# A nanobody against an Enterococcus DeoR/GlpR regulator

A lysine reached out from a helix of the target and placed a positive charge between a group of threonines and a patch of leucine and methionine. It was the most distinctive residue of this site on a DeoR/GlpR transcriptional regulator from Enterococcus. All structures and binding effects described here were computed rather than measured, and they may be mistaken.

Target sequence: MALGLAGFSVDKVILGTTSFDKNYGHSTPNYETAEMKKSLINISRIKIVLCESSKINQRSFKQFAAPDECDYLITDSHITQEQKAELDGLRVNLLIA

Starting nanobody: EVQLVESGGGLVQPGGSLRLSCAASGSTSGIDIMAWYRQAPGKGRELVAGIDRSGKTEYADSVKGRFTISRDNAKNTLYLQMNSLRPEDTAVYYCAFIELDGILLLDYIYWGQGTLVTVSS

Computed backbone of the complex, before any changes:
């Protein structure tokens, strides 16, 4: 049985990403991973993405979330001023861990 | 744990060809996707081609029909054959080996240092 998530609702989801681009959003190289992450995002009230700073300003093949679709983006202390500027104007709460 | 070294970049005229190589050392048993990304000056890094464990390949629309990704599992080497090169293919090309963690849904990427491809007359 495939994940039967359509009938469920969860409070929070925490996901990783392969790539984030301010215009394309979050993406991953393959379709199956993208569809799974989309499904989890769609059933979750609060959407949190863990995105290492090295993955910002990067695009892979399959979008799983639009740039403003997730509530929080959690990154590391190596994020640059230019990378922070990539996130300016988006309705995403940036947290630096 | 995994170290990647690219080679094969250089200067080539429009319409020309290059073959990039990426030699891996260390354990690759956890790698789900082997891929080539590229970064043009002033642009973000973009995925160009990928190959998964089963040998299934996928390409960016901008390179379909011109680029071919392949691998030699015995040598842990990834290749990118680039034909009919255009000025817009000018970029630093990066080899990437990607682990997709299905339990924690985290993605781990091992990067090479990059090899420059310049397409110019």

Numbering is sequential along each chain and follows no antibody scheme. The lysine, target K37, formed a salt bridge with D107 in the binder's CDR3. Nearby, binder L105 lay against target L15, M36 and L40, while the nanobody framework met the target loop from N57 to F61. A script chose the mutations and made each variant from the template, meaning the best design up to that point.

## The CDR3 contacts and the edge of CDR1

The first variant combined L105→I with I109→V and was far inferior by the score. Besides covering its hydrophobic patch, binder L105 had made a backbone hydrogen bond with target G16, and I109 had rested against target T18 and K55. Although both mutations were conservative, the variant could not be placed reliably, and neither could be blamed separately.

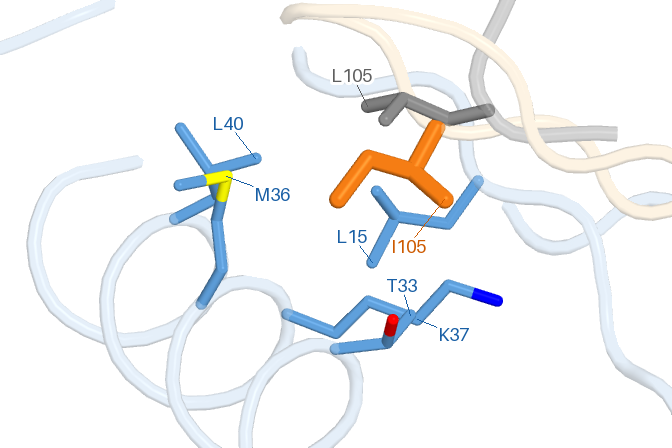
Binder L105→I is shown with the old side chain in gray, the new one in orange, and target L15, M36, K37 and L40 in blue. The close-ups each come from a single predicted structure, whose polar contacts are dashed; the text counts only contacts that most of the models share.

I33→Y, in CDR1, was predicted to stabilize the complex. The isoleucine had touched target P29 and N30, whereas the tyrosine touched only P29. Aromatic rings often sit well against proline, which may have outweighed the lost contact. Y33 entered the template.

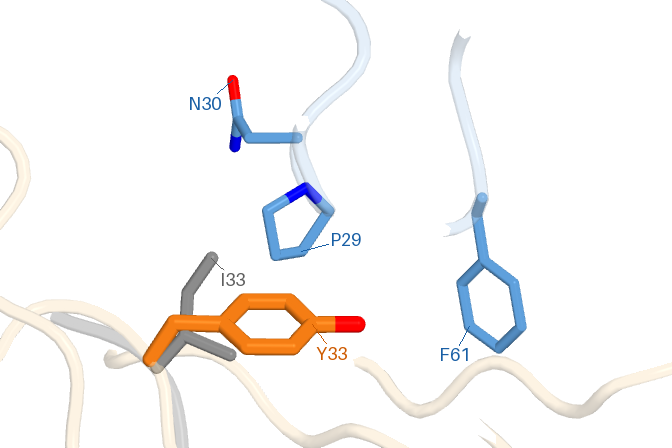
Binder I33→Y is shown beside target P29, N30 and F61.

With I109→W, the complex was predicted to be strongly destabilized. The isoleucine's packing against target T18 and K55 gave way to a model with no dependable binding position. The indole was plausibly too bulky for that space.

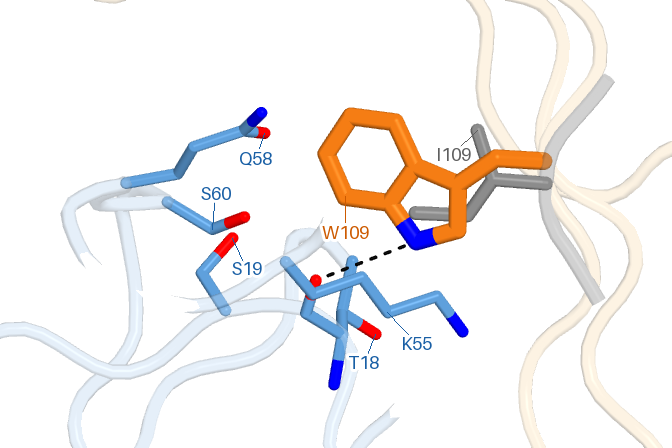
Binder I109→W is shown among target T18, K55, Q58 and S60.

Pairing E58→D with D107→Y gave a variant far inferior by the score. Binder E58 had lain against target F61 and formed a salt bridge with K62, while D107 had bonded to target T18, K37 and K55. One acid was shortened and the other removed, putting both salt bridges at risk, but no trustworthy arrangement emerged to show which mattered more.

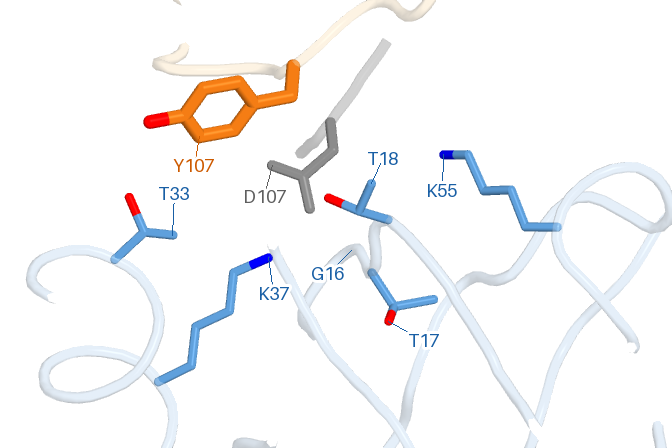
Binder D107→Y, laid onto the earlier design's pose, is shown with target T17, T18, K37 and K55.

## Around the threonines and the helix lysine

The CDR3 mutation L100→Y was superior by the score. Leucine had reached only target N30. Tyrosine kept that contact, added packing against T33 and made a hydrogen bond to T28, so a ring with a polar tip seemed well suited to these small polar residues. Elsewhere, binder I98 gained contact with target P29, and binder L105 lost target L40. The template now carried Y33 and Y100.

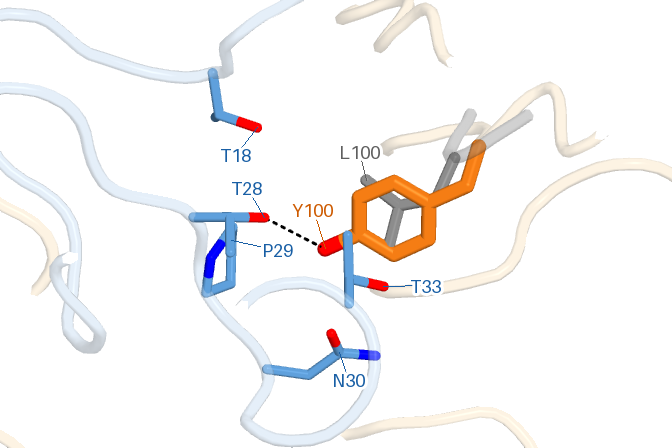
Binder L100→Y is shown with target T28, P29, N30 and T33.

Together, Y33→R and Y100→S were predicted to destabilize the complex greatly. They removed the ring against target P29 and the ring against T28, N30 and T33, and the binder no longer had a well-defined placement. Either loss could have been responsible.

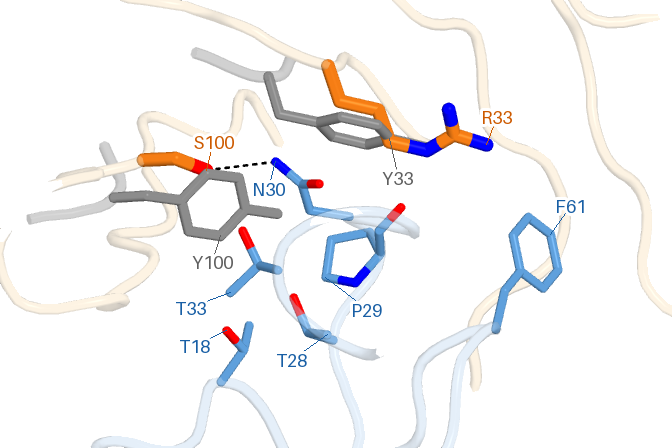
Binder Y100→S and Y33→R are shown near target T28, P29, N30 and T33.

D107→N alone was far inferior by the score. Asparagine still made hydrogen bonds to target T18 and K55 and gained one to the backbone of T17, but the salt bridge with K37 became an ordinary hydrogen bond. The bond to the T18 backbone disappeared, as did that between binder Y100 and target T28. Since the two side chains are nearly the same size, the negative charge was probably what mattered.

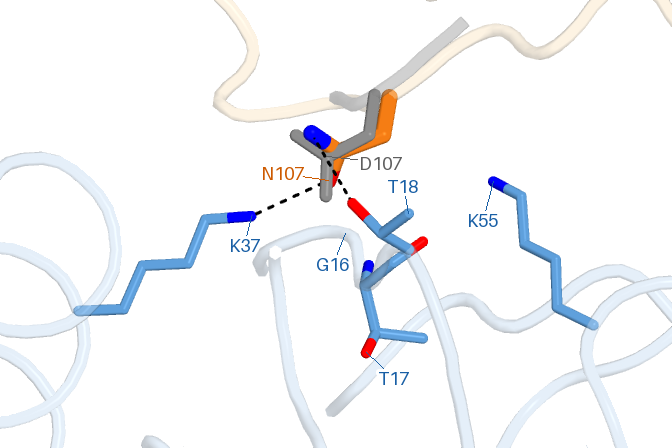
Binder D107→N is shown with target T17, T18, K37 and K55.

A large destabilization was predicted for I98→L with L104→F. Binder position 98 touched target P29 before and after, while position 104 went from grazing target I14 to having no persistent partner. Binder Y100 lost its bond to target T28, although L105 regained target L40 and D107 bonded to the T17 backbone. These mixed changes did not explain so large a penalty.

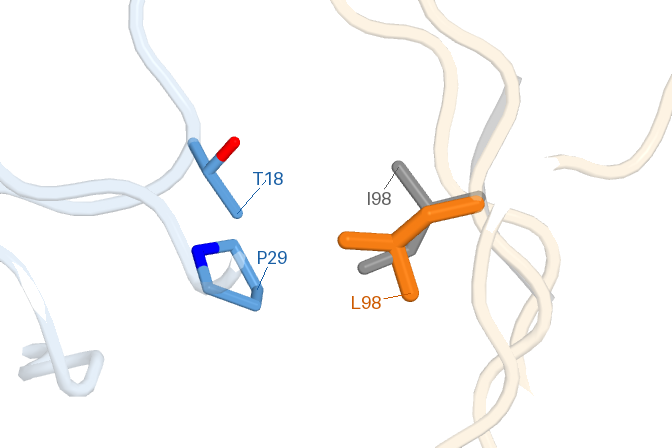
Binder I98→L is shown beside target T18 and P29.

The variant carrying Y100→R and D107→E was inferior by the score. Arginine replaced the tyrosine's contacts with a hydrogen bond to target T33. Glutamate preserved the K37 salt bridge and bonded to T18 and T28, but gave up the packing against T17 and T18. New hydrogen bonds also joined binder R45 to target Q58 and the L105 backbone to target K37. Keeping the charge may have made this setback milder than the one with asparagine, though the second mutation clouded the comparison.

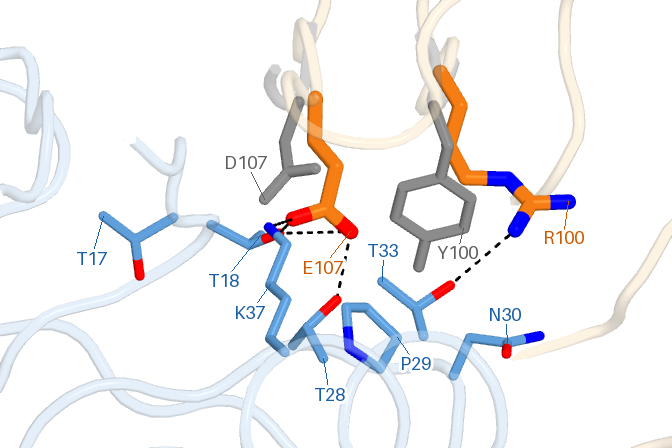
Binder D107→E and Y100→R are shown with target T18, T28, T33 and K37.

On its own, I109→V left the score essentially unchanged. Valine held on to target K55 but no longer reached T18, while binder Y100 gained a bond to the target N30 backbone and L105 recovered target L40. The template kept isoleucine. This tolerance suggested that L105→I had been the damaging mutation in the first variant, although the template had changed since then.

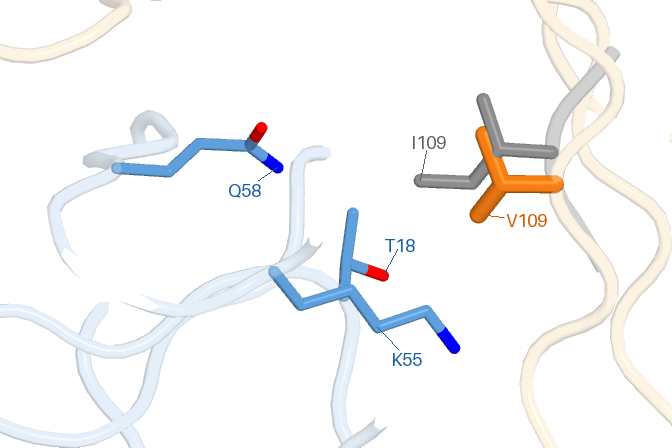
Binder I109→V is shown beside target T18, K55 and Q58.

Y100→A was predicted to destabilize the complex severely. A methyl group could hardly span target T28, N30 and T33 as the tyrosine had, and the model settled on no convincing binding mode. As a single mutation, it showed how much the template depended on this side chain.

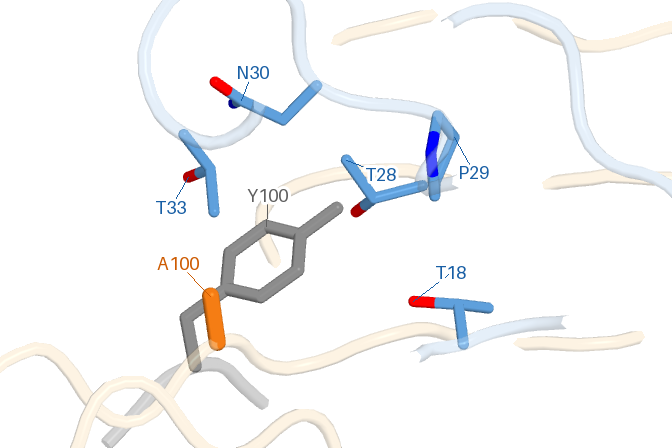
Binder Y100→A is shown with target T28, N30 and T33.

G50→L with Y100→F scored about level with the template. Phenylalanine, lacking the hydroxyl, lost the bond to target T28 and lay against T33, M36 and K37. In CDR2, the new leucine met target P29 and F61, where glycine had only brushed F61. Binder Y33 and I98 both lost P29, while Y33 bonded to target N30 and L105 reached L40. Either the ring alone sufficed at position 100 or the leucine made up for a loss. Neither mutation was carried forward.

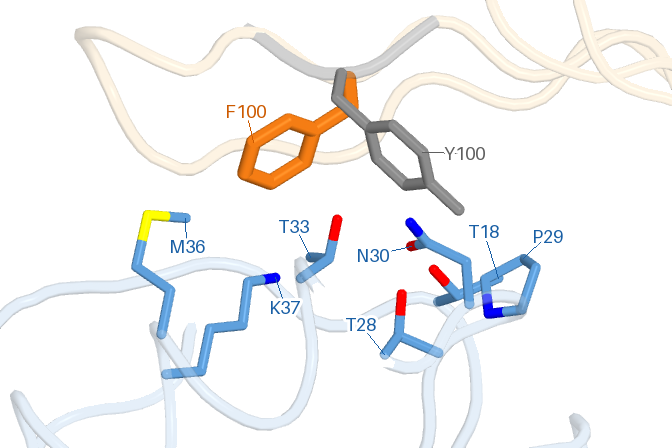
Binder Y100→F is shown among target T28, T33, M36 and K37.

Combining I98→L with Y100→D proved far inferior by the score. Leucine again maintained contact with target P29, but aspartate only skimmed T33 and replaced none of the tyrosine's other interactions. The missing ring was a likely cause, although I98→L had now appeared in two poor variants and could have contributed.

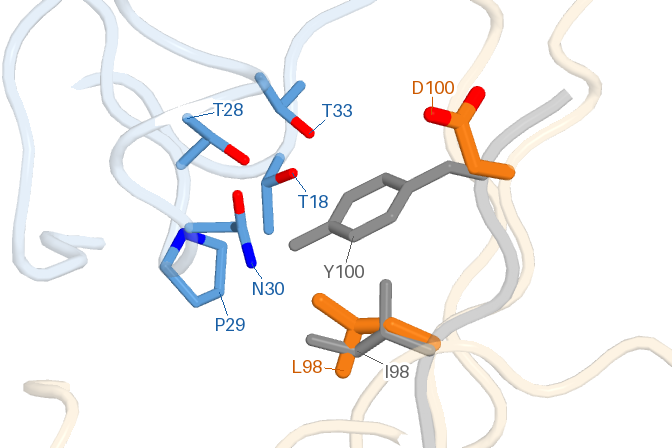
Binder Y100→D and I98→L are shown with target T28, P29, N30 and T33.

## The hydrophobic patch and its rim

L105→E was predicted to destabilize the complex. Glutamate retained the backbone bond with target G16 and the contact with L15, and it exchanged M36 for L40. Binder R45 also gained a bond to target Q58. With the backbone pairing intact, the cost most likely came from setting a carboxylate against nonpolar side chains.

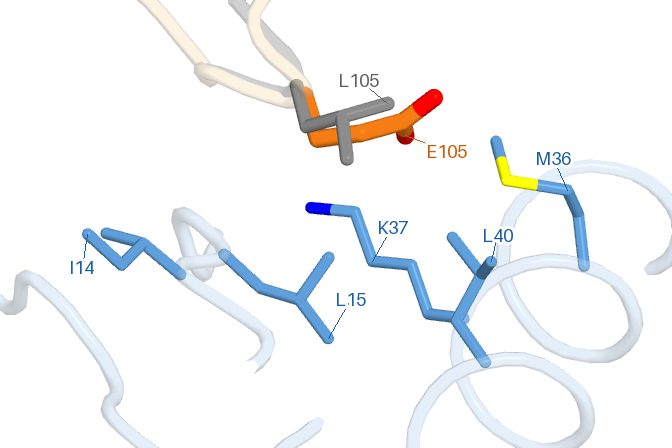
Binder L105→E is shown with target L15, M36, K37 and L40.

The variant with Y33→I and G102→L was superior by the score. The restored isoleucine touched target P29 as the tyrosine had, and L102 made glancing contact with target M36, where glycine had had no lasting partner. Binder Y100 gained a bond to the target N30 backbone, and L105 regained target L40. Because tyrosine had earlier outscored isoleucine at position 33, L102 was the likelier contributor, perhaps by shaping CDR3, but no variant tested it alone. Both mutations passed into the template.

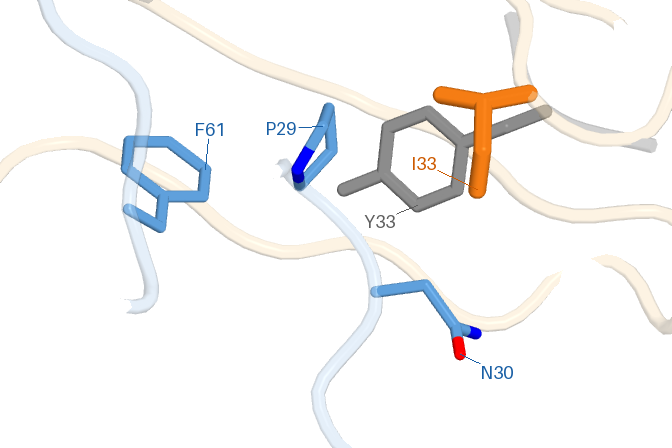
Binder Y33→I is shown beside target P29, N30 and F61.

For L105→E together with L106→Q, the prediction was a strongly destabilized complex. Binder L105 had covered target L15, M36 and L40, and L106 had lightly touched target G16 and L50. With both made polar, the binder's position became uncertain. The penalty exceeded that of L105→E on the previous template, so L106 may have mattered more than its slight contacts implied.

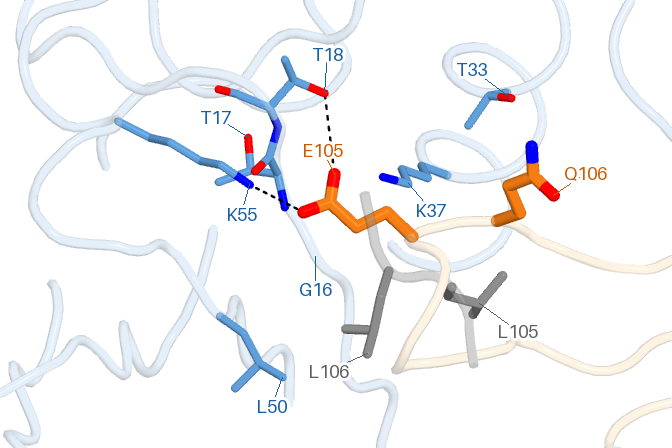
Binder L105→E and L106→Q are shown near target G16, K37, L50 and K55.

## Where the proline loop meets the helix

Y100→K came out far inferior by the score. Lysine made only marginal contact with target T33 and lost the bonds to T28 and the N30 backbone. The disturbance appeared to spread: binder D107 lost its packing on target T18 and its bond to that residue's backbone, and binder E58 lost its salt bridge with target K62. A flexible, charged chain seemed a poor substitute for a flat ring.

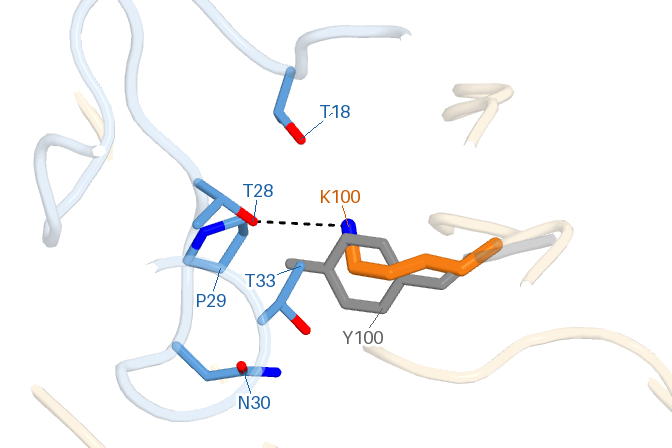
Binder Y100→K is shown with target T18, T28, N30 and T33.

Y100→H was predicted to destabilize the complex markedly. Histidine kept the bond to target T28 and the packing against T33, but lost N30. Binder D107 also loosened its hold on target T18 while gaining a bond to the T17 backbone. The T28 bond was evidently not enough, and the smaller, more polar ring may have covered this surface too poorly.

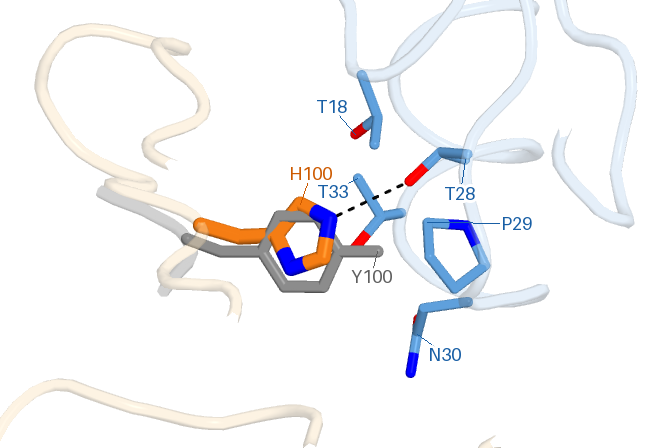
Binder Y100→H is shown among target T18, T28, N30 and T33.

## The whole interface

The best design overall was the template produced by Y33→I and G102→L. With position 33 back to isoleucine, it differed from the start only by L100→Y and G102→L. It was far superior to the start by the score, and its interface was predicted with confidence.

Final nanobody: EVQLVESGGGLVQPGGSLRLSCAASGSTSGIDIMAWYRQAPGKGRELVAGIDRSGKTEYADSVKGRFTISRDNAKNTLYLQMNSLRPEDTAVYYCAFIEYDLILLLDYIYWGQGTLVTVSS

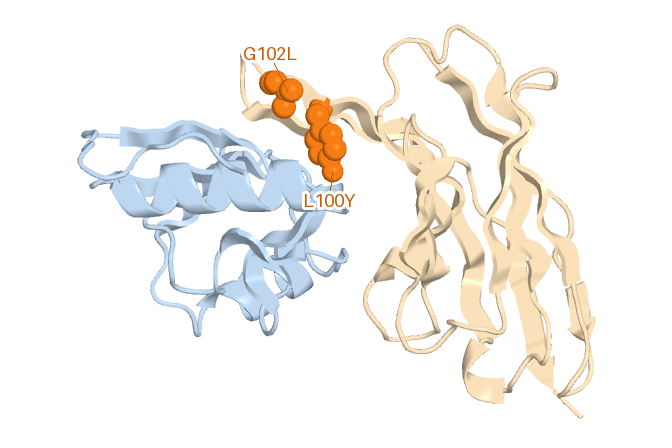
The final complex is shown with the target in pale blue, the binder in pale orange, and the side chains from L100→Y and G102→L as orange spheres.

The predictions favored a binder built around three CDR3 positions. At 107 they favored aspartate, paired with target K37 and hydrogen-bonded to T18. At 105 they favored leucine, lying on target L15, M36 and L40 with its backbone bonded to G16. At 100 they favored a large aromatic ring, with tyrosine spanning target T28, N30 and T33. Phenylalanine kept pace there, but was tried only alongside G50→L.

Around that core, isoleucine or tyrosine at 33 served against target P29, isoleucine or valine fitted at 109, and leucine was accommodated at 102. Framework residues Y37, R45, L47 and W111 held the target loop from N57 to F61 but were never mutated, and the salt bridge from binder E58 to target K62 was never tested alone. The predictions argued against neutralizing position 107, putting a charge at 105, placing a bulky ring at 109, or replacing Y100 with histidine or a small or charged side chain.